# Tuning a minibinder against ribosomal protein L30

The surface covered by this binder was a mostly helical face of 50S ribosomal protein L30 from Nitrospiraceae, a component of the large ribosomal subunit. Leucine and isoleucine side chains around a glycine formed a nonpolar patch there, bordered by basic and polar residues. The binder was an 83-residue miniprotein. All structures and binding outcomes described here came from computation, not measurement.

Target sequence: MSSAKKNEVSCLVIKLKRSPIGSNKNIRLILKGLGLRRMQQVVQRPDTKQVQGLVDKVKHLVEVTHP

Starting binder: GPPIFYRIILKKGNEILDPEFIKDDNISYEDLSFFLKIVFMILDVDPKLVDKYITPEDFEKGGTVTIQTDDGELEVSLIREDN

In silico complex, binder last:
Amino acid sequence: MSSAKKNEVSCLVIKLKRSPIGSNKNIRLILKGLGLRRMQQVVQRPDTKQVQGLVDKVKHLVEVTHP
Amino acid sequence: GPPIFYRIILKKGNEILDPEFIKDDNISYEDLSFFLKIVFMILDVDPKLVDKYITPEDFEKGGTVTIQTDDGELEVSLIREDN
């Protein structure tokens, strides 16, 4: 699939940098939904308002960069 | 007791999406619903559709639910696995 033909949404690169130990279940479920299961794991997700909202809820545990 | 977990497979358009799965001793309908809403938000699908189309009975029994979205059909398969 060619990404060059669309008004492509920017991507977020999200890294789990702090342990989720002690976090409530909602935080842990957000991390699982984002695909972050292990320390230092990196995932790439669309840079949409919905994803930004999820990341904001877990911003204390993750590092976010724009590729 | 033994852990219970769900394998969730989402099919949107012609693509099959298999996000990393929940494996948790104490997952509830509310927890699974919350997780599915997160996945829907990542897919740019209205998360309220989870509440509308996926019931506690679907959660308990498993099965496939088809949801119409702006980008086409989304099929959600809930596969309950007991160890």
């Amino acid at each position: 699939m060619s990404s060059a033909k669309k008004n492509e949404v920017s991507c977020l690169v999200i890294k789990l940098k702090r342990s989720p130990i002690g976090s409530n279940k909602n935080i842990r479920l957000i991390l699982k939904g984002l695909g972050l299961r292990r320390m230092q794991q990196v995932v790439q997700r669309p840079d949409t308002k919905q994803v930004q909202g999820l990341v904001d809820k877990v911003k204390h545990l993750v590092e976010v960069t724009h590729p | 007791g033994p852990p219970i977990f769900y394998r969730i497979i989402l099919k949107k358009g012609n693509e099959i999406l298999d996000p990393e799965f929940i494996k948790d001793d104490n997952i509830s309908y509310e927890d699974l619903s919350f997780f599915l809403k997160i996945v829907f938000m990542i897919l740019d699908v209205d998360p309220k559709l989870v509440d509308k189309y996926i019931t506690p009975e679907d959660f308990e029994k498993g099965g496939t639910v088809t949801i119409q979205t702006d980008d086409g059909e989304l099929e959600v398969s809930l596969i309950r696995e007991d160890n």

In the starting model, the binder's first helix lay across the patch. Its F34 rested against target N26, L29 and I30, and its F35 against target L29, K32 and G33. Further along, binder I38 covered target L29, I30, G33 and L54, binder M41 met target Q50 and L54, and binder I42 met target L34.

Around the rim, binder D31 lay against target K25 and L29 and formed a salt bridge with the lysine. Binder N26 was linked to that same K25 by a backbone hydrogen bond, and binder E20 paired with target R37. Each design below was a binder mutation made on the incumbent, meaning the best design up to that point, and compared with it.

## I22V

Trimming I22 to valine in the binder's third strand left predicted binding about the same. The isoleucine had only grazed target L29, and the valine grazed target K32 instead. Binder D31 also lost its contact with target L29. A side chain so lightly engaged probably had little to lose along with its methyl group, and the starting design remained the incumbent.

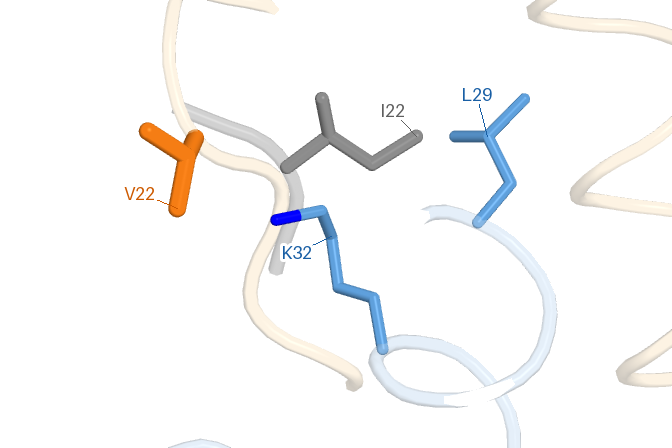
The I22V site, with the old side chain in gray, the new one in orange, and target L29 and K32 in blue. Dashes in these pictures mark polar contacts in a single prediction; the text follows the consensus of the predictions, so the two can differ.

## S28D

The loop mutation S28D was expected neither to help nor to hurt. Neither the serine nor the aspartate kept up a contact with the target. An added negative charge can look attractive against a basic protein, but this one found no partner and was not kept.

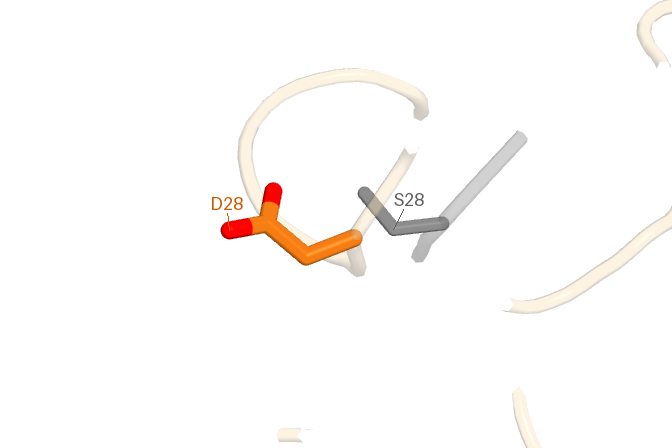
Binder mutation S28D, with no target residue near enough to be drawn.

## P47S

With P47S in the second helix, the design was predicted to bind about as well as the incumbent. The proline had brushed target Q50, whereas the serine made no lasting contact, and elsewhere binder E20 stopped resting against target R37. Apparently neither the rigid ring nor its light touch contributed much. The incumbent stood.

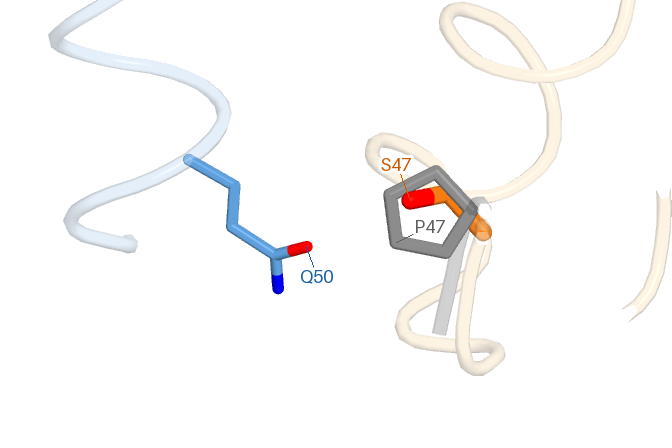
Binder mutation P47S beside target Q50.

## M41L

Exchanging M41 for leucine in the first helix made no appreciable difference to predicted binding. Methionine had reached both Q50 and L54 of the target, while the shorter, branched leucine kept only Q50. Leucine is still nonpolar and well suited to a helix, which may have been why the loss was tolerated. Methionine stayed.

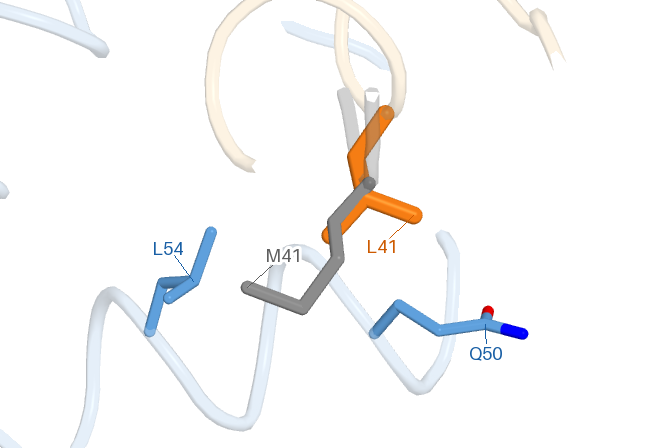
Binder mutation M41L with target Q50 and L54.

## I27L

The I27L design came out level with the incumbent in predicted binding. This loop position held no persistent target contact with either isomer. Binder E20 lost both its packing and its salt bridge with target R37, a hint that this pairing mattered little. The mutation was dropped.

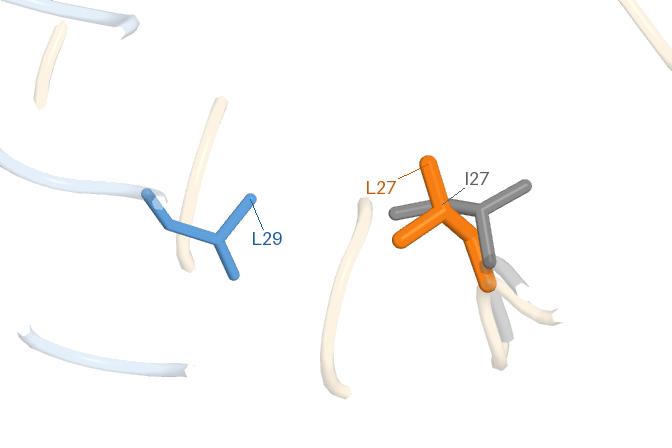
Binder mutation I27L, shown with target L29.

## D44T

D44T, in the loop after the first helix, was predicted to make the binder hold more tightly. Aspartate had only skimmed target Q50, but threonine settled against target P46. Threonine has no charge and carries a methyl group, so it plausibly suited the nonpolar proline ring better than a strongly hydrated carboxylate did. This design became the incumbent, and T44 was carried forward.

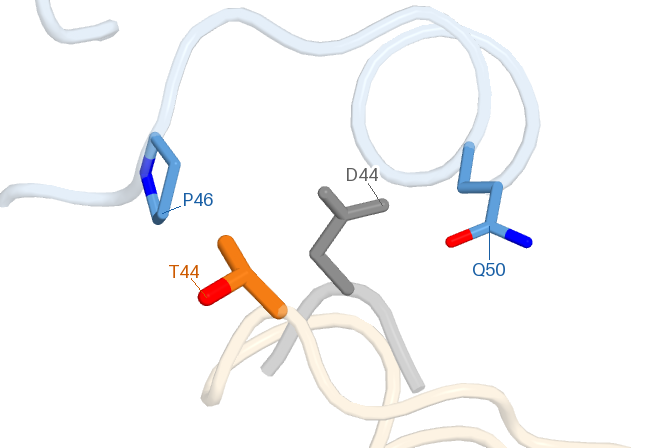
Binder mutation D44T with target P46 and Q50.

## F34N

Replacing F34 in the first helix with asparagine was expected to hurt. The phenyl ring had spanned target N26, L29 and I30, and the asparagine held on to none of them. The likely cost was lost nonpolar burial, since a small polar amide cannot cover leucine and isoleucine as an aromatic ring can. The D44T design remained the incumbent.

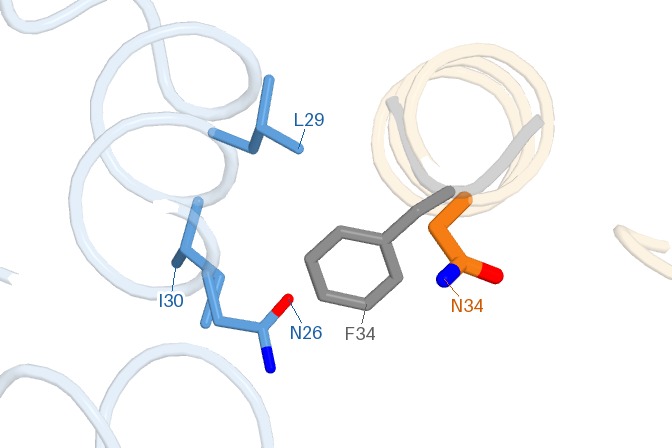
Binder mutation F34N with target N26, L29 and I30.

## I42D

The design carrying I42D, also in the first helix, was predicted to bind far more weakly. In the incumbent, the isoleucine sat against target L34 and R45. With aspartate, the binder could not be placed reliably on the target, so there were no new contacts to interpret.

The nearby arginine might have suggested a salt bridge, but much of an arginine side chain is hydrocarbon. A reasonable inference was that this spot needed nonpolar packing, and that stripping water from a carboxylate beside target L34 cost too much. Isoleucine was retained.

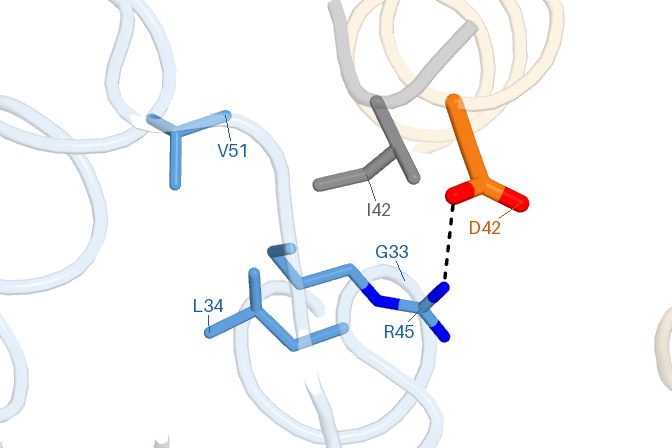
Binder mutation I42D with target G33, L34, R45 and V51.

## D24E

Lengthening loop residue D24 to glutamate left predicted affinity essentially unchanged. The aspartate had no regular partner, while the glutamate reached target R28 and formed a salt bridge. Ion pairs at the edge of an interface often give little net gain, because water competes for both charges and flexible side chains must be held still. That may have applied here, and D24E was not adopted.

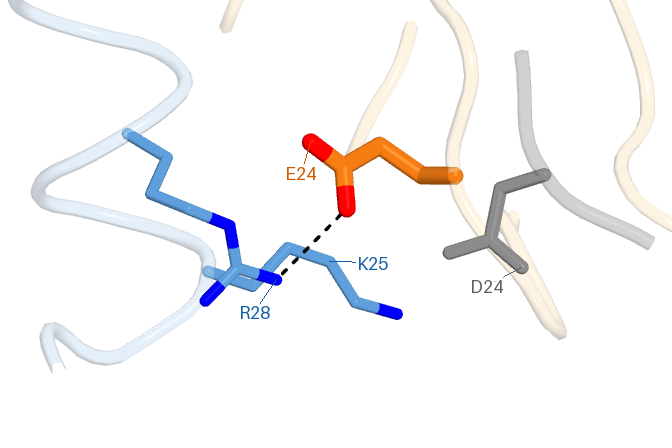
Binder mutation D24E with target K25 and R28.

## M41N

Asparagine at position 41 of the first helix gave a design predicted to bind more weakly. It kept methionine's contact with target Q50 but lost L54. Its neighbors suffered too, as binder I42 parted from target R45 and binder T44 from target P46.

Losing L54 alone was an unlikely explanation, because leucine had done so without penalty, albeit before D44T. More plausibly, a short polar residue less suited to a helix unsettled this whole end of the interface. The incumbent was unchanged.

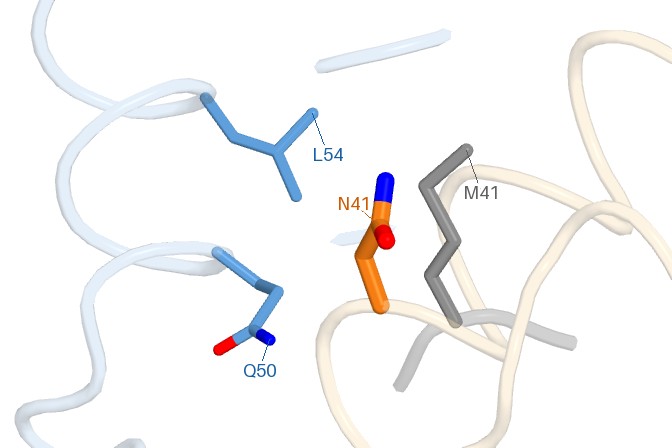
Binder mutation M41N with target Q50 and L54.

## M41K

Lysine at the same position was expected to be about neutral. Like methionine, it lay against both Q50 and L54 of the target. Its long hydrocarbon stem could presumably stand in for methionine while the charged tip stayed in water. Together with leucine and asparagine, this suggested that the position needed aliphatic bulk and helix compatibility more than any particular residue. With no gain, M41 stayed.

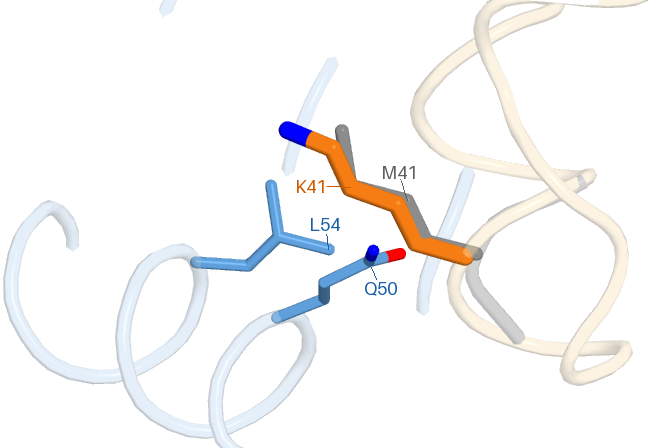
Binder mutation M41K with target Q50 and L54.

## K12R

Predicted binding held steady with K12R in the first strand. Neither basic side chain engaged the target in a sustained way. The salt bridge between binder E20 and target R37 disappeared, again without evident cost, and the incumbent was kept.

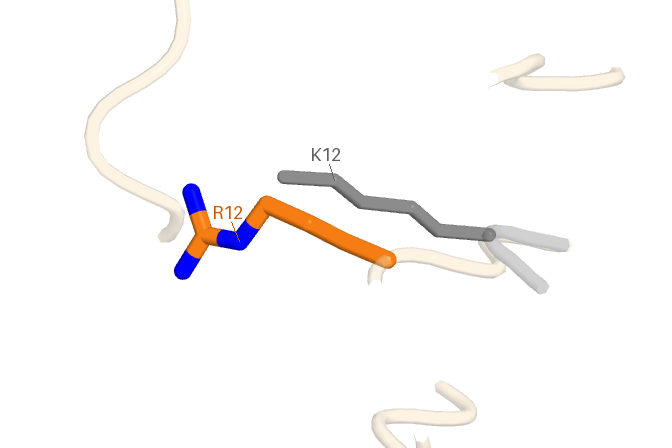
Binder mutation K12R, with the old binder laid onto the new pose and no target residue close enough to be drawn.

## F35V

The first-helix mutation F35V was predicted to bind neither more tightly nor more weakly. In the incumbent, phenylalanine lay over target K32 and G33, whereas valine met target L29 and K32. Binder F34 also lost touch with target N26. The smaller nonpolar side chain seemed to supply enough packing, so an aromatic ring did not look essential here. F35 remained in place.

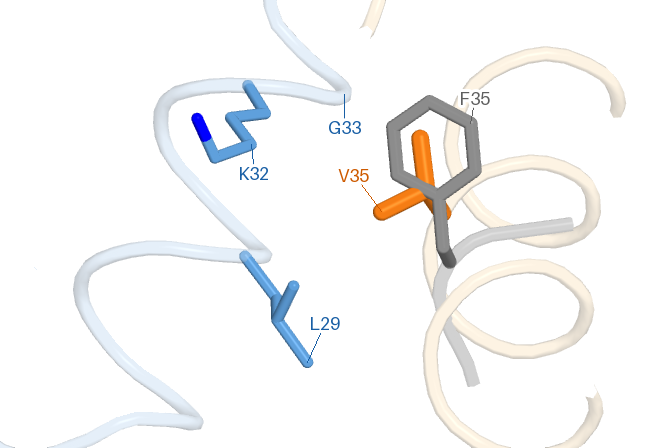
Binder mutation F35V with target L29, K32 and G33.

## E20I

Putting isoleucine in place of E20 in the third strand had no clear effect on predicted binding. The salt bridge to target R37 went with the glutamate, and isoleucine found no stable contact of its own. Meanwhile, binder F21 gained a backbone hydrogen bond with target K32. That bond may have compensated, although I27L and K12R had already suggested that the bridge was dispensable. E20I was not carried forward.

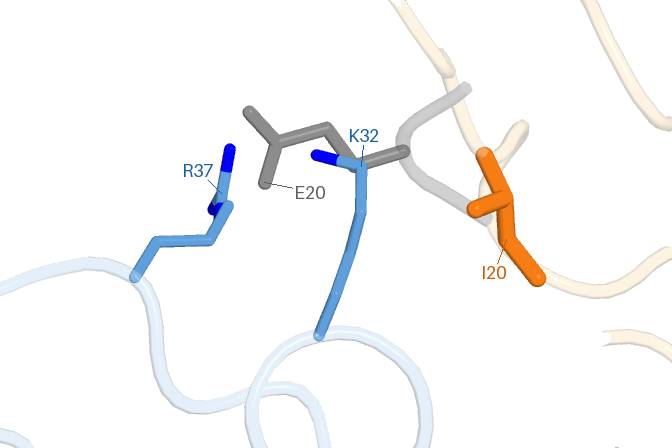
Binder mutation E20I with target K32 and R37.

## F21W

Enlarging F21 to tryptophan in the same strand was expected to make little difference. Both rings made only glancing contact with target K32, so the extra aromatic surface apparently went unused. The D44T design continued as the incumbent.

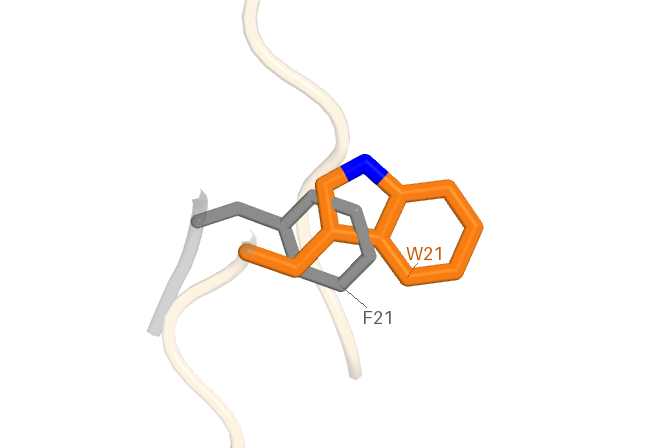
Binder mutation F21W, with no target residue near enough to be drawn.

## V39Q

V39Q in the first helix was expected to help. Valine had made only slight contact with target G33, while glutamine formed a hydrogen bond to that residue's backbone. Glycine leaves its backbone unusually accessible, and glutamine probably had the reach and the amide group to take advantage of it. The predicted gain came even though binder F34 lost its contact with target N26. This design became the incumbent.

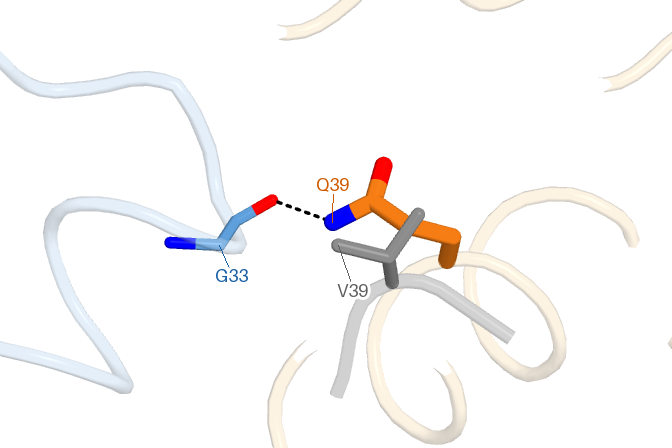
Binder mutation V39Q with target G33.

## D44T/V39Q

The best design overall was D44T/V39Q. It was predicted to bind more tightly than the start, and its interface was modelled with confidence.

Final binder: GPPIFYRIILKKGNEILDPEFIKDDNISYEDLSFFLKIQFMILTVDPKLVDKYITPEDFEKGGTVTIQTDDGELEVSLIREDN

The first helix still supplied most of the interface. Binder F34 covered target L29 and I30, binder F35 covered target K32 and G33, and binder I38 met target I30, G33 and L54, next to the hydrogen bond from binder Q39 to the G33 backbone. Binder M41 lay against target Q50 and L54, while binder I42, T44 and P47 met target R45, P46 and Q50, respectively. At the other end, binder N26 and D31 kept their polar links to target K25, and binder D31 and F21 both rested against target L29.

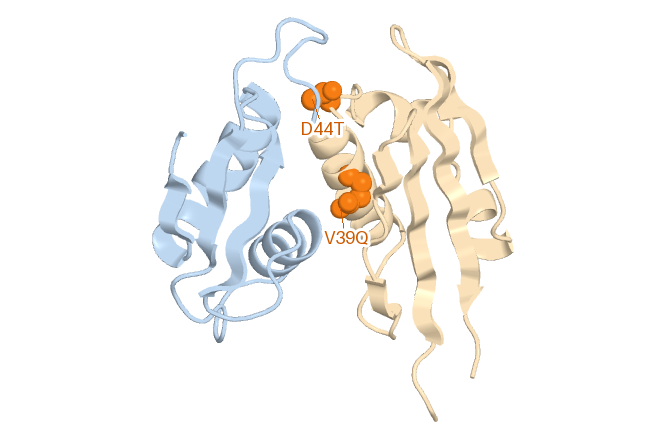
The whole final complex, with the target in pale blue, the binder in pale orange, and the side chains changed by D44T/V39Q as orange spheres.

## What this target wanted from a binder

The predictions favored a helix presenting nonpolar side chains to the patch around target L29, I30, G33, L34 and L54. Binder I42 and F34 had the strongest support as anchors, and I38 sat centrally but was never varied. Binder position 41 accepted methionine, leucine or lysine, all with substantial aliphatic character, and position 35 accepted valine as well as phenylalanine.

The predicted gains came from a glutamine at binder position 39 that reached the target G33 backbone, and from a small, uncharged threonine at position 44 against target P46. Salt bridges to target R28 and R37 appeared to matter little, while the one from binder D31 to target K25 persisted but was not tested directly. What the predictions disfavored was a short polar residue in place of the helix's nonpolar contacts: asparagine at binder position 34 or 41 and, above all, aspartate at 42.